Interviewer: What is the starting design, and how does it sit on its target?

Designer: It is a 112-residue nanobody against a DUF5104 domain-containing protein from Eubacteriales. All structures and outcomes here are computed, and none is measured.

Interviewer: The target sequence, possibly one domain of that protein, is: MFSQNSKKDIEDINKQISSFFEFIDGDIQEYSGDCASSSENNNGNKRIELDGMYHISTSKNEYYLNFYMVYKADDVPSDIGLSKIEIATEQTVNRENFMWDTSENGIFVVRE

The starting nanobody is: EVQLVESGGGLVQAGGSLRLSCVASGIRLSIHVMAWYRQPPGNERDWVATIILEKPTYADSVKGRFTVSRDNAKNTLYLQMNSLEPEDTATYYCWDKNRKIWGQGTLVTVSS

Designer: We number each chain sequentially, without an antibody scheme. CDR1 lies across the target's strands, around Asp34 to Ala36, Asp51 and Met53. CDR2 reaches from target Met53 and Tyr64 to a helix bearing Glu90, Val93 and Asn94. CDR3 follows the target's loop from Glu96 to Trp100, and the binder's framework residues Tyr37 and Trp47 also meet Glu96. Each round makes replacements in the template, the best binder so far.

Interviewer: What happens with p.Ile52Asp?

Designer: This CDR2 isoleucine rests against target Met53, Tyr64 and Val93. The predicted loss is large, and no reliable pose remains. Burying a carboxylate among those greasy side chains probably costs too much.

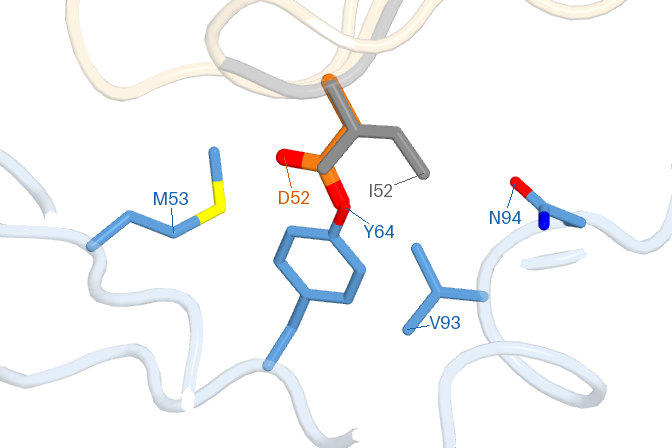
The p.Ile52Asp variant laid onto the template's pose near target Met53, Tyr64 and Val93, with the old side chain gray, the new orange and the target blue. Only one of the repeated predictions is pictured each time, with dashes for its possible hydrogen bonds; the description keeps to bonds found in a majority of the models.

Interviewer: And p.Lys55Phe, also in CDR2?

Designer: The lysine forms a salt bridge with Glu90 on the target's helix. The modelled interaction gets weaker, and the binder's placement becomes uncertain. Phenylalanine has no charge to offer the glutamate, which may be why.

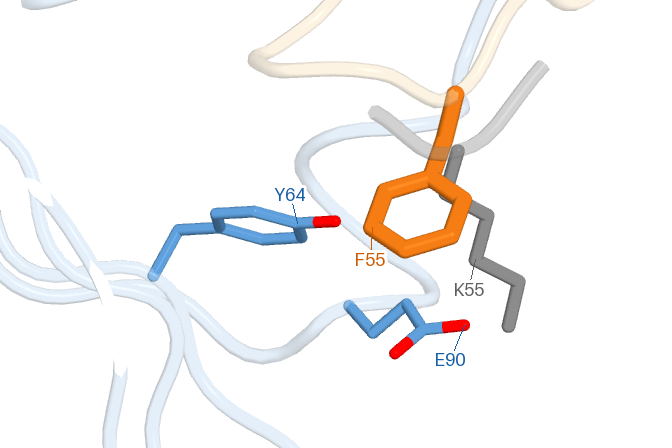
Binder p.Lys55Phe beside target Tyr64 and Glu90.

Interviewer: What about p.Asn98Phe with p.Lys100Val?

Designer: In CDR3, Asn98 touches target Trp100, and Lys100 touches target Met99. Together the replacements give a poorer predicted binder with no dependable pose. Both remove polar groups beside the target's loop, but their effects cannot be separated.

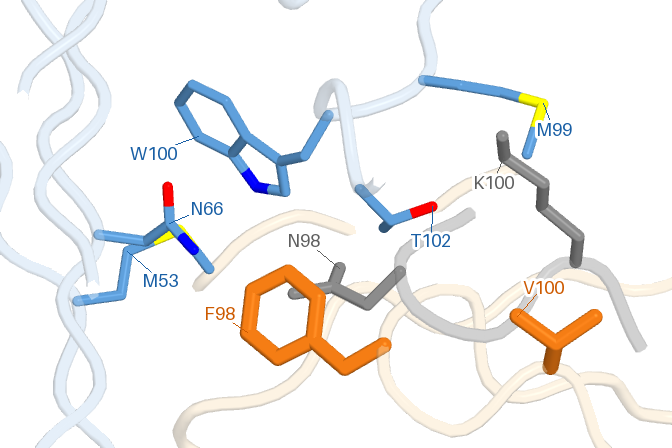
Binder p.Asn98Phe and p.Lys100Val near target Asn66, Met99 and Trp100.

Interviewer: How does p.Lys100His fare?

Designer: It replaces that same lysine against target Met99. The predicted effect is positive, and this becomes the template. Histidine keeps the contact, reaches target Thr102 and hydrogen-bonds to the backbone of target Trp100. Binder Lys97 also gains a backbone-to-backbone bond with that tryptophan. A compact polar ring seems to fasten the two loops together.

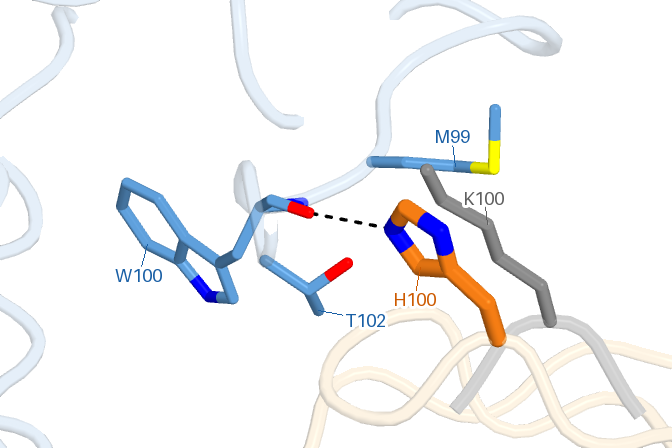
Binder p.Lys100His with target Met99, Trp100 and Thr102.

Interviewer: What does p.Glu54Asp do?

Designer: This CDR2 glutamate has no lasting contact with the target. The replacement is predicted to be tolerated, with no real change, so the template stays. Aspartate makes no steady contact either, and it preserves the charge.

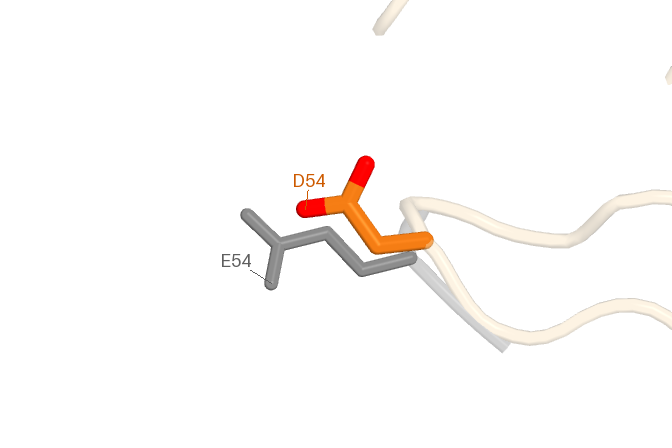
Binder p.Glu54Asp, with no target residue near enough to draw.

Interviewer: In CDR1, how about p.Ile31His?

Designer: Ile31 lies on target Asp34, Cys35, Ala36 and Asp51. The result is a predicted loss. Histidine keeps those neighbors, adds target Gly52 and hydrogen-bonds to the backbone of Asp51. However, a salt bridge that the template makes between binder Arg99 and target Asp51 disappears. The ring may gain its contacts at the expense of a more valuable one.

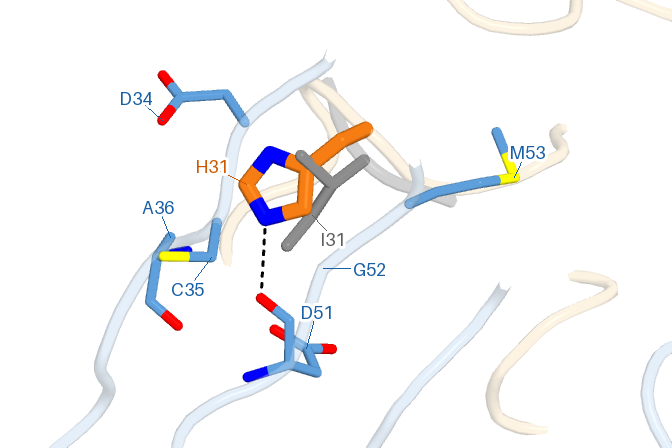
Binder p.Ile31His over target Asp34, Cys35, Ala36 and Asp51.

Interviewer: And p.Asn98Gln?

Designer: In this template, Asn98 hydrogen-bonds to target Asn66 as well as touching target Trp100. The replacement is predicted to be severely damaging, leaving no trustworthy pose. Glutamine carries the same amide one carbon farther out, so the site probably demands a precise reach.

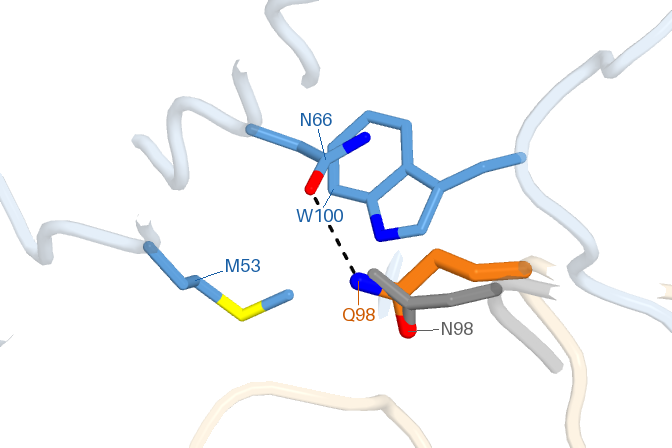
Binder p.Asn98Gln among target Met53, Asn66 and Trp100.

Interviewer: What follows from p.Lys97Ile with p.Arg99Asn?

Designer: Both are in CDR3. Lys97 hydrogen-bonds to the target's backbone at Glu96, Phe98 and Trp100, and leans on target Phe98 and Met99. Arg99 pairs with target Asp51. The modelled interaction gets far weaker, and the pose is unresolved. Removing two long, positive side chains plausibly releases anchors on both loop and strand, though either change could dominate.

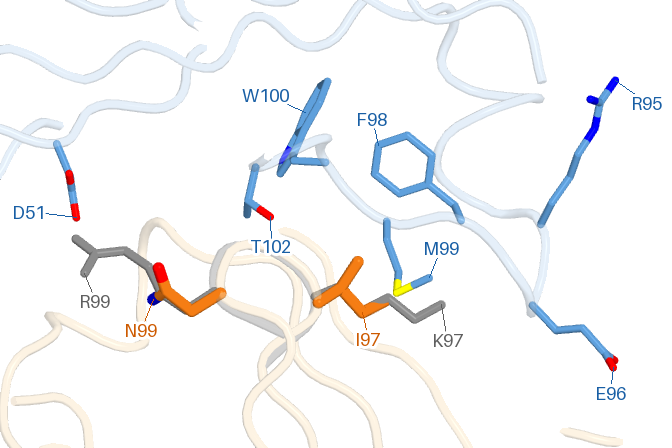
The p.Lys97Ile and p.Arg99Asn variant laid onto the template's pose near target Asp51, Glu96, Phe98 and Trp100.

Interviewer: What about p.His100Ile?

Designer: The histidine touches target Met99 and Thr102 and bonds to the backbone of target Trp100. The predicted effect is negative. Isoleucine still meets both side chains but cannot make the hydrogen bond, suggesting that packing alone is not enough.

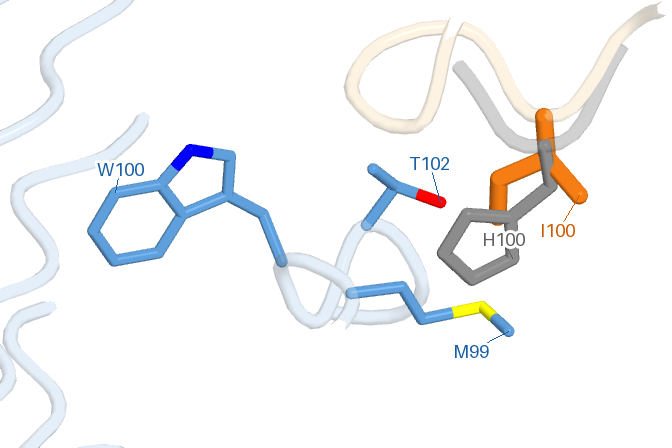
Binder p.His100Ile with target Met99, Trp100 and Thr102.

Interviewer: How do p.Lys55Leu and p.Asn98His fare together?

Designer: Lys55 pairs with target Glu90, while Asn98 meets target Asn66 and Trp100. This is a much poorer predicted binder, without a settled pose. Losing the charge pair and enlarging residue 98 could each contribute, in line with earlier rounds, but neither is isolated here.

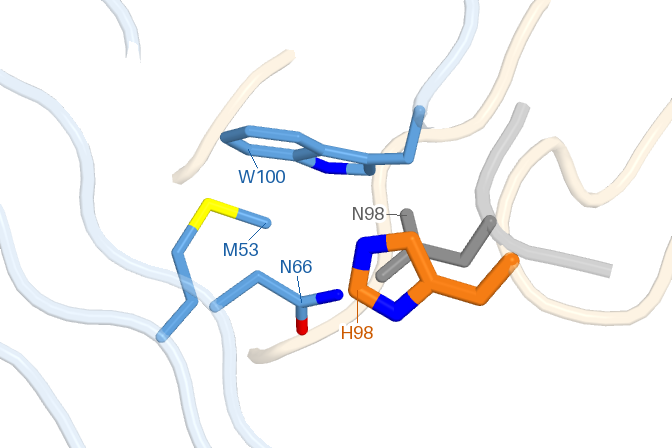
Binder p.Asn98His near target Met53, Asn66 and Trp100.

Interviewer: And p.Ile52Leu with p.Leu53Tyr?

Designer: In the template's CDR2, Ile52 touches target Tyr64 and Val93, and Leu53 touches target Met53 and Tyr64. A large predicted loss follows, and the binder cannot be placed with confidence. Reshaping two neighbors may spoil their fit around the target's tyrosine.

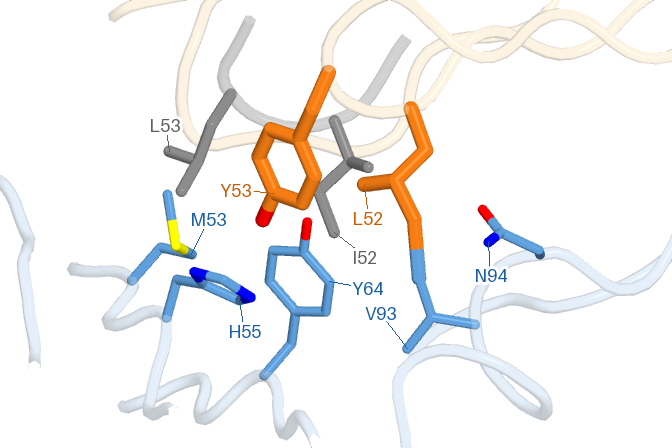
Binder p.Ile52Leu and p.Leu53Tyr near target Met53, His55, Tyr64 and Val93.

Interviewer: What does p.Ile52Leu do alone?

Designer: It changes only the side chain against target Tyr64 and Val93. The predicted effect is strongly negative, again with no reliable pose. This replacement is therefore enough for a large loss, leaving tyrosine's role at binder position 53 unknown. Leucine is as large and greasy as isoleucine but branches farther from the backbone, so shape appears to matter.

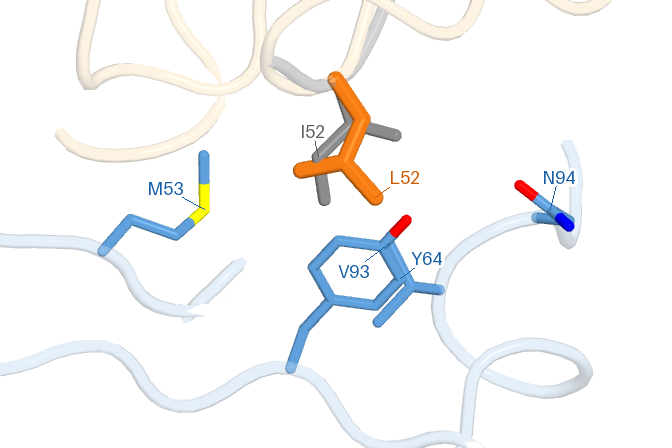
Binder p.Ile52Leu among target Met53, Tyr64, Val93 and Asn94.

Interviewer: How about p.Ile31Ala?

Designer: The isoleucine covers target Asp34 to Ala36 and Asp51. Trimming it is predicted to be tolerated, with neither gain nor loss, and the template is unchanged. Alanine keeps only the Asp51 contact, but binder His32 now touches that aspartate too, perhaps compensating.

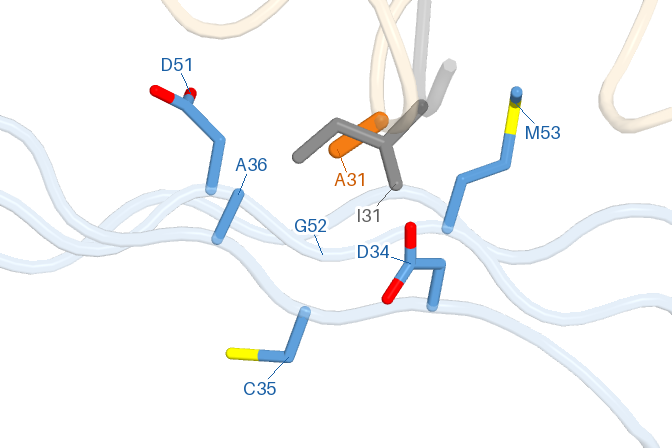
Binder p.Ile31Ala over target Asp34, Cys35, Ala36 and Asp51.

Interviewer: And p.His100Phe?

Designer: It replaces the ring that meets target Met99, Thr102 and the Trp100 backbone. The modelled interaction gets weaker. Phenylalanine retains the packing but lacks the hydrogen bond, and binder Lys97 loses its packing against target Phe98. As with isoleucine, the missing ring nitrogen is the likely cause.

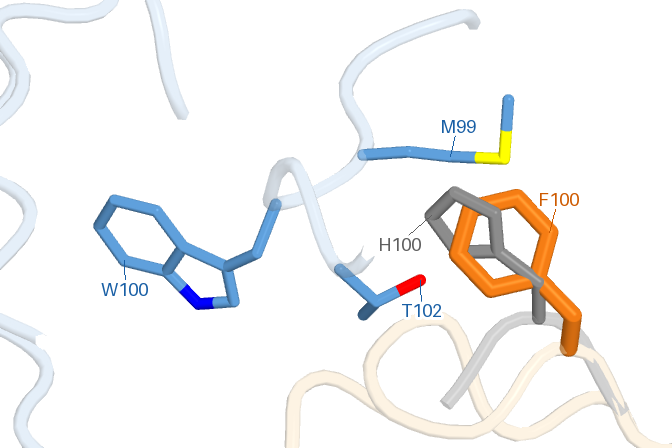
Binder p.His100Phe with target Met99, Trp100 and Thr102.

Interviewer: What happens with p.Val33His and p.Ile52Val?

Designer: Val33 in CDR1 touches target Met53, and Ile52 sits against target Tyr64 and Val93. The pair is predicted to be advantageous and becomes the template. His33 reaches target Val93, Phe98 and Trp100, hydrogen-bonding to the tryptophan. Val52 meets target Met53 and Tyr64, while binder Leu53 gains target Gly33, Tyr54 and His55. Valine keeps isoleucine's early branch and may make room for the histidine, but neither replacement can take sole credit.

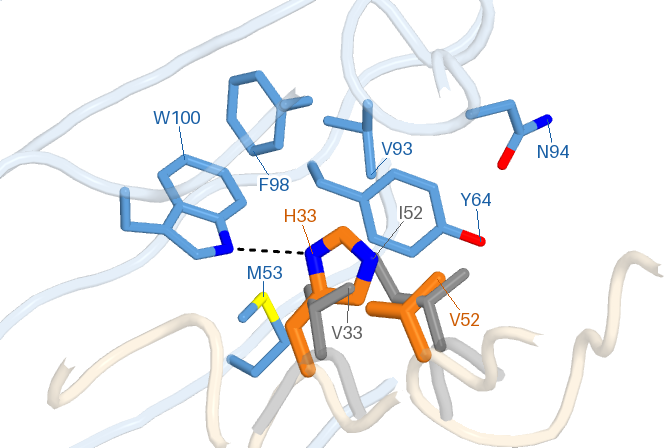
Binder p.Val33His and p.Ile52Val among target Met53, Tyr64, Val93, Phe98 and Trp100.

Interviewer: What about p.Gly26Thr?

Designer: This CDR1 glycine only grazes target Ser38. The predicted effect is neutral, so the template stands. Threonine makes equally little contact, as might be expected at the rim of the interface.

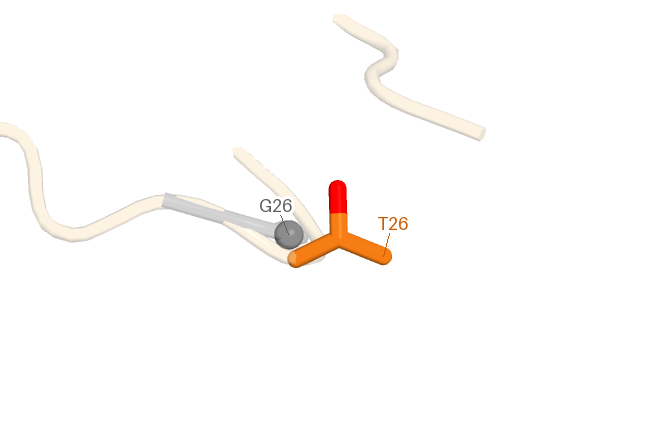
Binder p.Gly26Thr, with no target residue near enough to draw.

Interviewer: And p.Val52Gln with p.Trp95His?

Designer: Val52 rests on target Met53 and Tyr64, and Trp95 in CDR3 just brushes target Met99. The variant is a poorer predicted binder. Gln52 meets target Tyr64 and Val93 and hydrogen-bonds to Asn94, while His95 settles against target Met99. But binder His33 trades target Val93 and Phe98 for Met53 and Tyr64, and binder Leu53 loses target Gly33. That rearrangement may outweigh the new bond, though either replacement could be responsible.

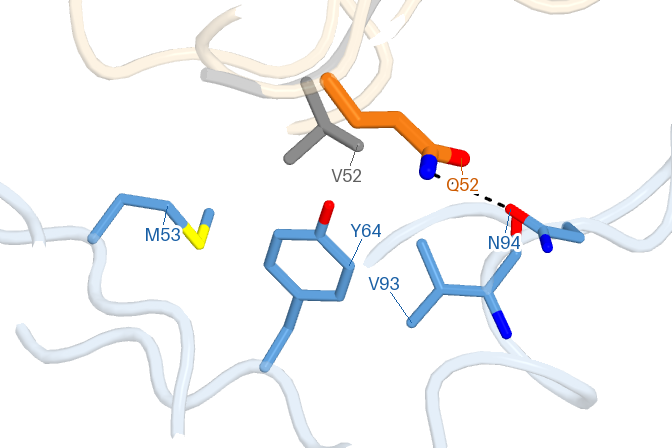
Binder p.Val52Gln among target Met53, Tyr64, Val93 and Asn94.

Interviewer: How does p.Ile31Val fare?

Designer: Ile31 still lies on target Asp34, Cys35, Ala36 and Asp51. This brings a predicted gain and is carried forward. Valine keeps those contacts and binder His32 gains one with target Asp51, although binder Lys55 loses a hydrogen bond to target His55. Valine may combine isoleucine's coverage with the room that alanine leaves, but the contacts do not fully explain the gain.

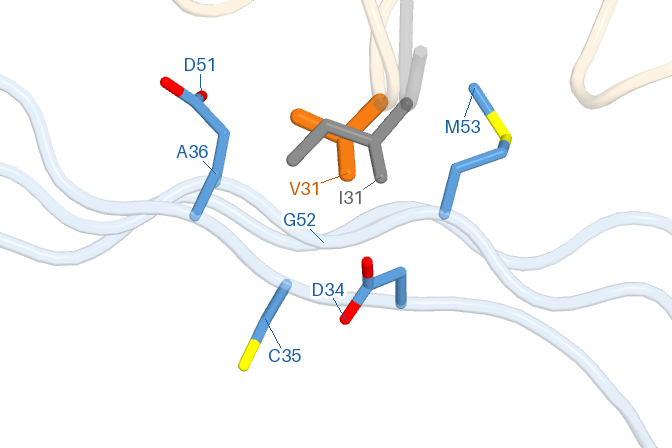
Binder p.Ile31Val over target Asp34, Cys35, Ala36 and Asp51.

Interviewer: Which design is best overall?

Designer: The one carrying p.Ile31Val, p.Val33His, p.Ile52Val and p.Lys100His. It is a far better predicted binder than the start, although its modelled interface is only moderately confident.

Its sequence is: EVQLVESGGGLVQAGGSLRLSCVASGIRLSVHHMAWYRQPPGNERDWVATIVLEKPTYADSVKGRFTVSRDNAKNTLYLQMNSLEPEDTATYYCWDKNRHIWGQGTLVTVSS

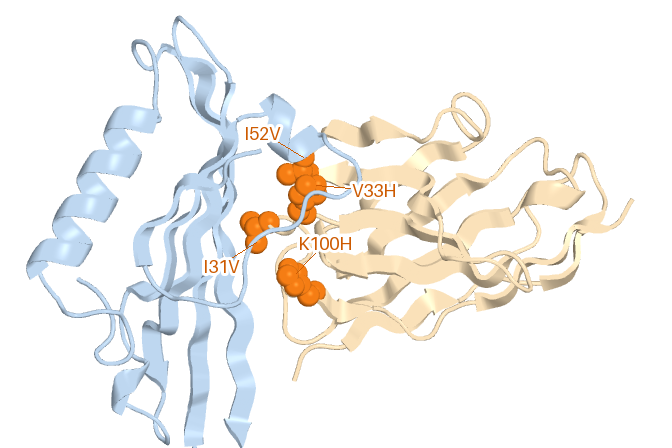
The whole final complex, with the target pale blue, the binder pale orange and the side chains that differ from the start as orange spheres.

Interviewer: So what does this target want from a binder?

Designer: Along the target's loop from Glu96 to Thr102, the predictions favor packing combined with hydrogen bonds to the backbone, supplied by binder Lys97 and His100. Over the hydrophobic patch of target Met53, Tyr64 and Val93, they favor a nonpolar side chain branched close to the backbone at binder position 52, best as valine partnered with His33, with Leu53 alongside. Valine suits binder position 31, over the strands.

The favored designs also keep short Asn98 against target Trp100, and positive charges facing the target's acids: binder Lys55 at Glu90, and binder Arg99 at Glu49 and Asp51. Binder positions 26 and 54 accept the modest changes tried.

The predictions argue against aspartate or leucine at binder position 52, histidine at 31, a longer side chain at 98, and purely hydrophobic ones at 55 or 100. They also caution that a new hydrogen bond may not pay if it disturbs neighboring contacts.